A binder for this site on a nuclear transport factor 2 family protein has to cover a stretch of β-sheet where aromatic and aliphatic side chains lie among charged ones. Burying nonpolar surface generally helps, but taking water away from a polar group is costly unless the binder offers it a new partner.

The target sequence is: MSQSNVDLLKAFSQALNDHDIDKVMSMMTDDCVFHAIAGPDLMGKTFTGQDEVRQALEGAWKNAPDAQWVDGEHYAVEDHGFSETTYKGTTTDGARSEARMIDAFTFRDGKIAVKNAFRKNRPAIS

The starting design is an 83-residue helical minibinder: MSEENVTEEEIEEAERELRQAFRELLTEFPAEELSEVAKDVFFEMIEAMYGEPEDEATELRNLRKAKKYIKKAIEKLREKRKQ

Backbone model:
Amino acid sequence: MSQSNVDLLKAFSQALNDHDIDKVMSMMTDDCVFHAIAGPDLMGKTFTGQDEVRQALEGAWKNAPDAQWVDGEHYAVEDHGFSETTYKGTTTDGARSEARMIDAFTFRDGKIAVKNAFRKNRPAIS
Amino acid sequence: MSEENVTEEEIEEAERELRQAFRELLTEFPAEELSEVAKDVFFEMIEAMYGEPEDEATELRNLRKAKKYIKKAIEKLREKRKQ
């Protein structure tokens, strides 16, 4: 049970690193929710449903085409889990980021229902 | 708000200690024993390490509280095994 959700998180992380949007979305529920690391609301910007989440993730890769989530550690117990990774990315204007981050997950029916992202707010790499 | 200045080293040490407690919990107990505590432990750890505290004194207190929470969870699970 928990091991199968850990395997899901490993596959999800690999799909994110491959920038394979179809594979990523296939691992998320129809009514999935993604809470981004930043935005105007208390939870940051929230994207709901397959279409909005797809557009948000594609936008993130477009803004940082080299984005990678490396050195991942994945944990799951029942229908809750999280992944801790090192985010590395260069925005198209040349700004480099490298920061620890965590995604909290809720699972349903062998897929990700909620992805709630948190990233360390660190000074920019010069 | 704190009467004493909190150093970056103190925050880094508190974060390291919190992570160690979390790893101890997850490695010592199988998933079926963790089921009732895992959700709260996950969110407590995330809130302490990735939240937005008002100042460094609050950050340090939050990290230490989260560690205590996890240590209590470990003690409760160990006590349960004695029954």

All structures and effects described here are computed predictions, and none has been checked by experiment.

At the start, the binder's helix 2 runs across the sheet, from target V77 and E78 to I102 and F118, while helix 1 lies against target Y75 and F82 and reaches nearby charges. Each candidate is made from the best design so far, the parent sequence, and compared with it. Mutations always refer to the binder.

K39→R, in helix 2, leaves predicted binding about the same. Lysine rests against target H80, and arginine does likewise. Both offer a long chain with a positive tip, and the larger guanidinium group apparently adds nothing useful. The parent sequence keeps K39.

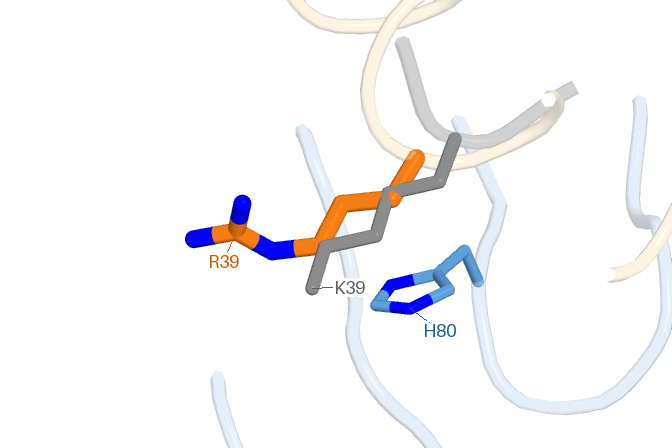
K39→R is shown beside target H80, with the old side chain in gray, the new one in orange and the target in blue. Only one of the repeated predictions is pictured each time, with dashes for its possible hydrogen bonds; some don't hold up in repeat predictions, and the text doesn't count them.

S35→M + D40→E + F43→R, all in helix 2, is computed to be unfavorable. In the parent sequence S35 touches target E78, while D40 and F43 make no lasting contact with the target. The candidate cannot be placed reliably, so there are no new contacts to read. Methionine may crowd the E78 loop, or replacing the phenylalanine may disturb the binder itself, but these effects cannot be separated. The set is dropped.

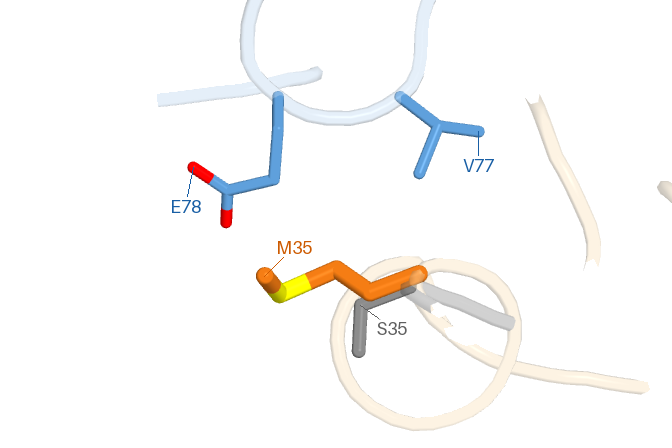
S35→M is shown with target V77 and E78.

With F42→Q, in the middle of helix 2, predicted binding is weaker. The phenylalanine lies over target H80, G81 and F82, where glycine's lack of a side chain probably leaves room for a flat ring. The glutamine variant has no dependable binding position, which suggests that a flexible polar amide fills this space poorly. F42 stays.

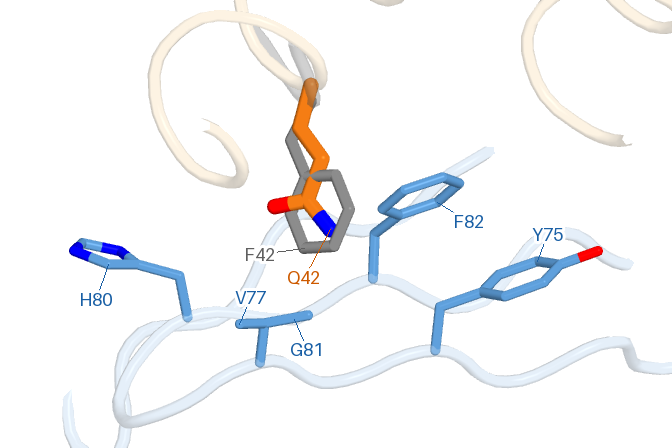
F42→Q is overlaid on the parent sequence's pose, with target Y75, V77, H80, G81 and F82.

R23→Q, in helix 1, makes predicted binding stronger. Arginine forms a salt bridge with target E73, whereas glutamine hydrogen-bonds to target Y75. Salt bridges at an interface edge often contribute little because water competes for both charges. The shorter, neutral side chain may do better by securing a tyrosine that binder F22 and L26 already lean on. Q23 enters the parent sequence.

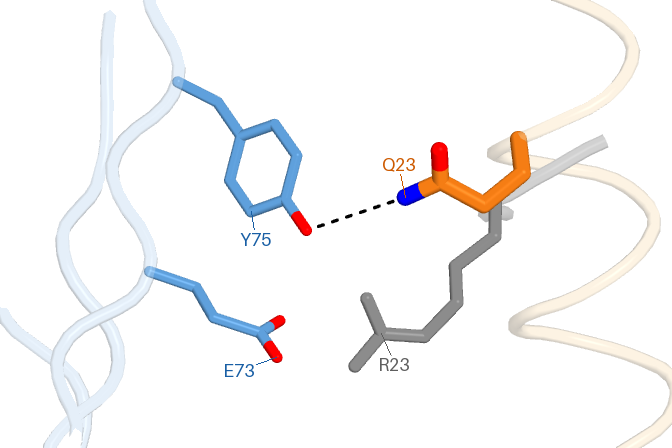
R23→Q is shown with target E73 and Y75.

R19→W, one turn earlier in helix 1, is computed to be strongly unfavorable. R19 pairs with target E84, and with tryptophan there the complex has no well-defined arrangement. The indole is bulky and cannot balance the carboxylate's charge, and either property could be responsible. This salt bridge seems harder to give up than the one at position 23, and R19 is retained.

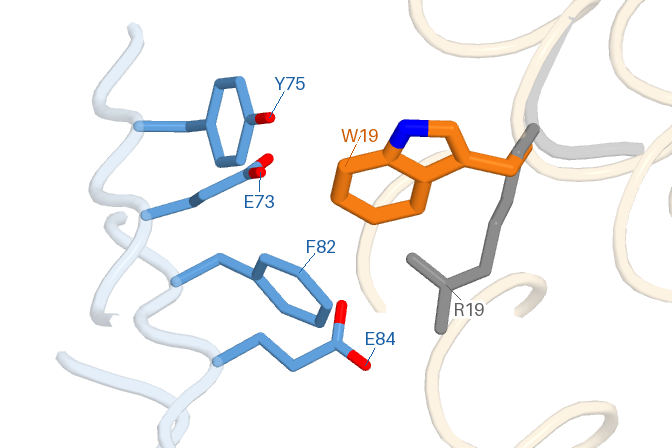
R19→W is shown among target E73, Y75, F82 and E84.

For F22→Y + L34→M + S35→F, predicted binding is much weaker. In the parent sequence, F22 of helix 1 meets target Y75 and F82, while L34 and S35 of helix 2 meet target V77 and E78, respectively. The candidate's placement is too uncertain to show what replaces these contacts. A buried hydroxyl at 22, a more flexible chain at 34 and a large ring at 35 are all plausible costs. None is carried forward.

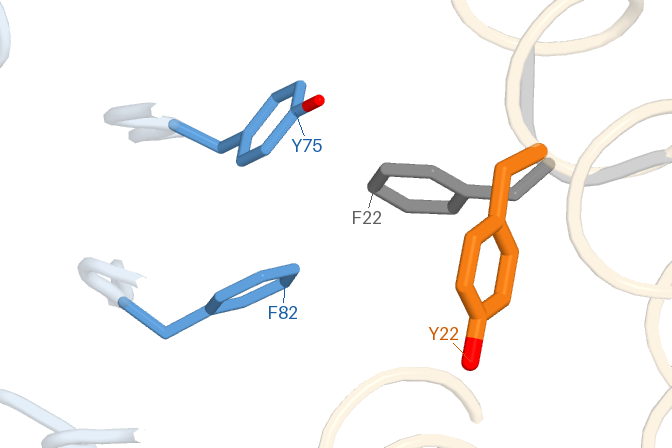
F22→Y is overlaid on the parent sequence's pose, next to target Y75 and F82.

A31→E, near the start of helix 2, is computed to be favorable. Alanine only grazes target S2 and V77. Glutamate reaches target M1 and S2 and hydrogen-bonds to the backbone of target E78, and binder L26 also gains contact with M1. Placing one acid near another might look repulsive, but a backbone NH is a good carboxylate partner whatever side chain it belongs to. That bond probably helps fasten this end of the helix, and E31 is kept.

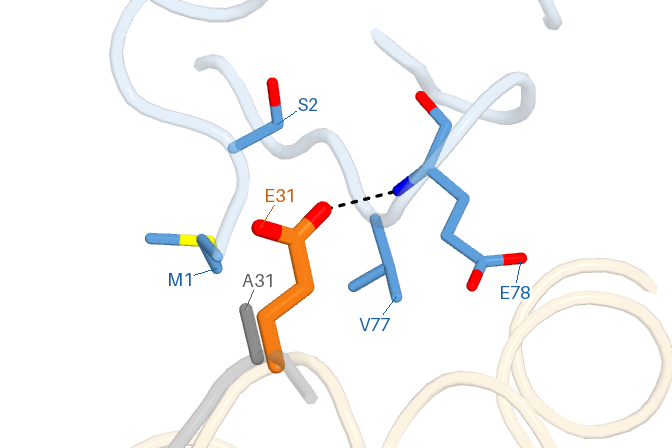
A31→E is shown with target M1, S2, V77 and E78.

The helix 2 candidate S35→A + K39→P + E47→Q has stronger predicted binding. A35 keeps the contact with target E78, P39 keeps the one with target H80, and Q47 brushes target F118, where E47 had no regular partner. Such small differences do not explain the gain well. Alanine favors a helix, and removing charges may make burial cheaper, while proline usually strains a helix but is accommodated here. No single mutation can take the credit, and all three join the parent sequence.

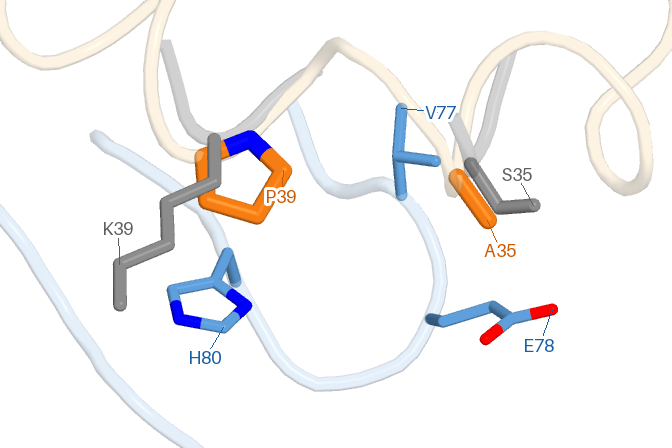
S35→A and K39→P are shown with target V77, E78 and H80.

M45→Y, further along helix 2, weakens predicted binding. Methionine sits against target F82, while tyrosine contacts target I102 and E84 and hydrogen-bonds to the latter. Binder E15 also gains a salt bridge with target K120. However, binder F22, P39 and F42 lose their contacts with target Y75, H80 and G81, respectively. The rigid ring seems to shift the binder, gaining locally at the expense of the wider fit. M45 remains.

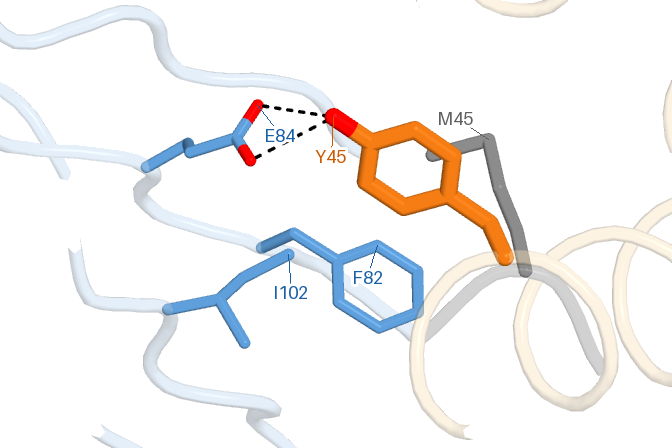
M45→Y is shown with target F82, E84 and I102.

E10→D, early in helix 1, is computed to be essentially neutral. Neither residue makes a persistent contact with the target, so the mutation just shortens an acidic side chain away from the interface. The parent sequence is unchanged.

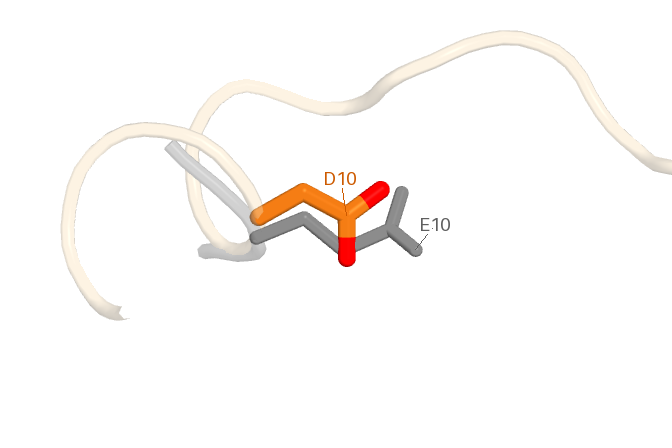
E10→D is shown with no target residue near enough to draw.

E10→D + Q23→K + A73→V makes predicted binding much weaker. Binder positions 10 and 73, the latter in helix 3, stay clear of the target. K23 still touches target Y75 but trades the hydrogen bond for a salt bridge with target E73. Binder F42 loses target V77, binder I46 loses target F82, and binder R19 ends up near the like charge of target R100.

Since E10→D is neutral alone and arginine at 23 also does worse than glutamine, lysine is a reasonable suspect. Still, valine could disturb the binder's own helical packing. The whole set is discarded.

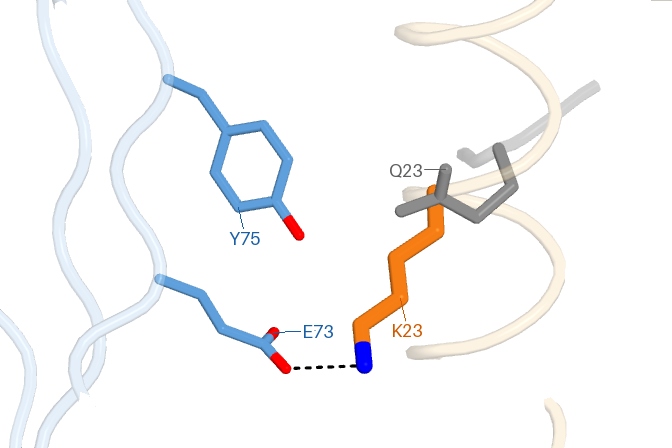
Q23→K is shown with target E73 and Y75.

F42→Y is computed to be very unfavorable. The ring still covers target H80, G81 and F82, but it loses target V77, and binder I46 comes away from F82. The added hydroxyl finds no hydrogen-bond partner on the target and may keep helix 2 from settling closely. Together with the glutamine result, this suggests a snug spot that tolerates polar groups poorly. The parent sequence keeps phenylalanine.

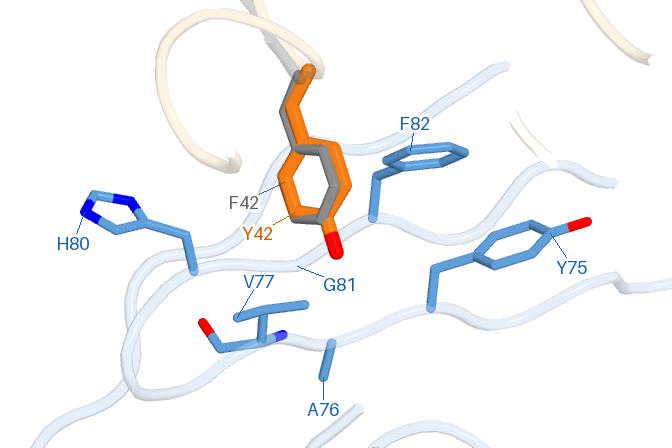
F42→Y is shown with target Y75, A76, V77, H80, G81 and F82.

After F22→L in helix 1, predicted binding is roughly unchanged. Leucine holds on to target F82 but no longer reaches target Y75. Meanwhile binder M45 gains target I102 and binder I46 loses target F82. The nonpolar contacts appear to redistribute at little cost, so an aromatic ring may be optional here. With no clear gain, F22 stays.

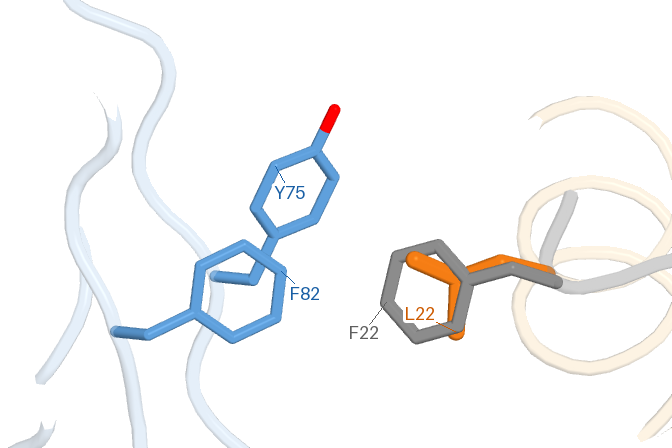
F22→L is shown with target Y75 and F82.

Y50→F, at the far end of helix 2, gives far weaker predicted binding. Phenylalanine preserves the contacts with target R100, M101, I102, F118 and K120, but loses both the packing and the hydrogen bond to target E84. Binder R19 also sits close to the positive target R100. The tyrosine hydroxyl probably satisfies a carboxylate that the binder partly shields from water, and it may help organize the neighboring charges. Y50 is retained.

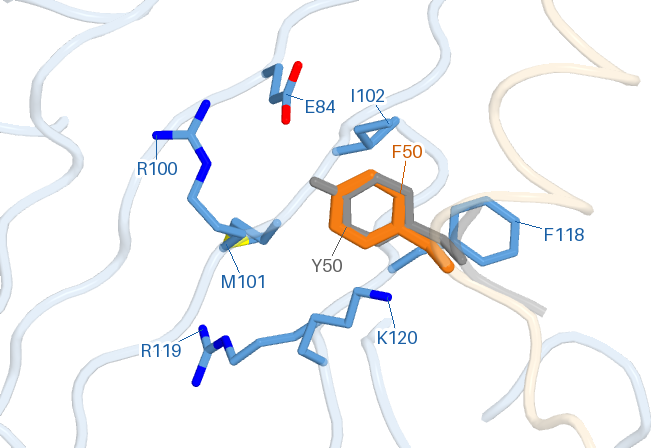
Y50→F is shown with target E84, R100, M101, I102, F118, R119 and K120.

E52→V, in the loop after helix 2, is computed to be unfavorable. Glutamate makes only glancing contact with target N121, and valine makes no consistent contact, which is too little change to explain the result. A β-branched, nonpolar residue may suit this loop poorly, or the lost charge may matter at longer range. E52 remains.

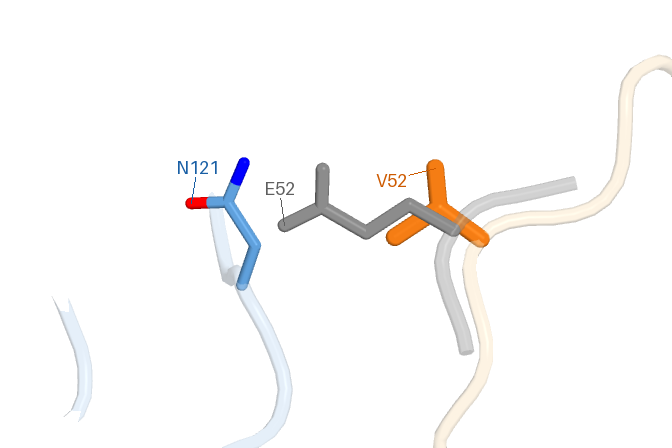
E52→V is shown near target N121.

With R19→K + A35→V + F42→L, spanning helices 1 and 2, predicted binding is much weaker. The original residues supply the salt bridge to target E84, the contact with target E78 and the ring over target G81 and its neighbors. No trustworthy arrangement emerges for the candidate. Lysine has less reach than arginine, valine is bulkier than alanine, and leucine lacks a flat face, so any of these seemingly conservative mutations could contribute. None is adopted.

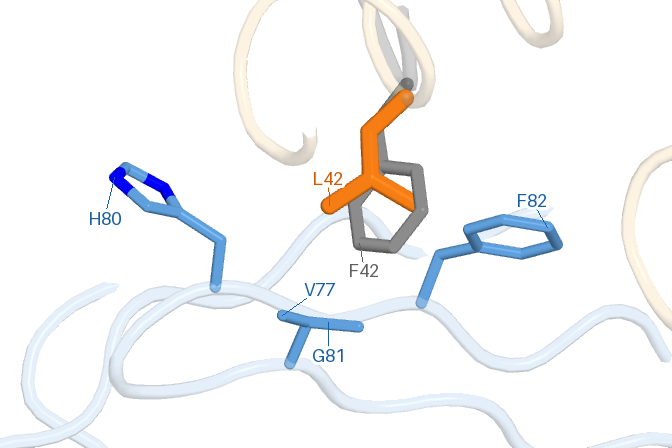
F42→L is shown with target V77, H80, G81 and F82.

The best design overall carries R23→Q + A31→E + S35→A + K39→P + E47→Q. Its predicted binding is much stronger than that of the starting design, and its interface is modelled with confidence.

Its sequence is: MSEENVTEEEIEEAERELRQAFQELLTEFPEEELAEVAPDVFFEMIQAMYGEPEDEATELRNLRKAKKYIKKAIEKLREKRKQ

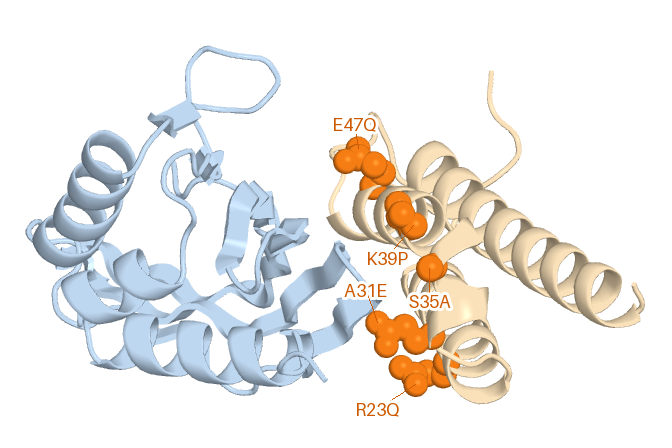
The final complex is shown with the target in pale blue, the binder in pale orange and the side chains that differ from the start as orange spheres.

The predictions favor a binder that lays a nonpolar face across target Y75, V77, F82, I102 and F118, supplied here by F22, L26, L34, A38, F42, M45 and I46. Binder position 42 does best with phenylalanine, position 45 prefers methionine to tyrosine, and position 22 accepts either phenylalanine or leucine. Target E84 is best served by both the Y50 hydroxyl and the R19 charge. At the edges, the predictions favor a neutral Q23 bonded to target Y75 and an E31 that reaches the backbone of target E78. Binder A35, P39 and Q47 are supported only as a group.

The mutations to avoid are polar groups at binder position 42, removal of the hydroxyl at 50, tryptophan at 19 and valine at 52. A positive charge at 23 also looks unhelpful, as do larger side chains at 35, although those appear only alongside other mutations. Throughout, a new polar contact is predicted to help only when the surrounding nonpolar packing survives.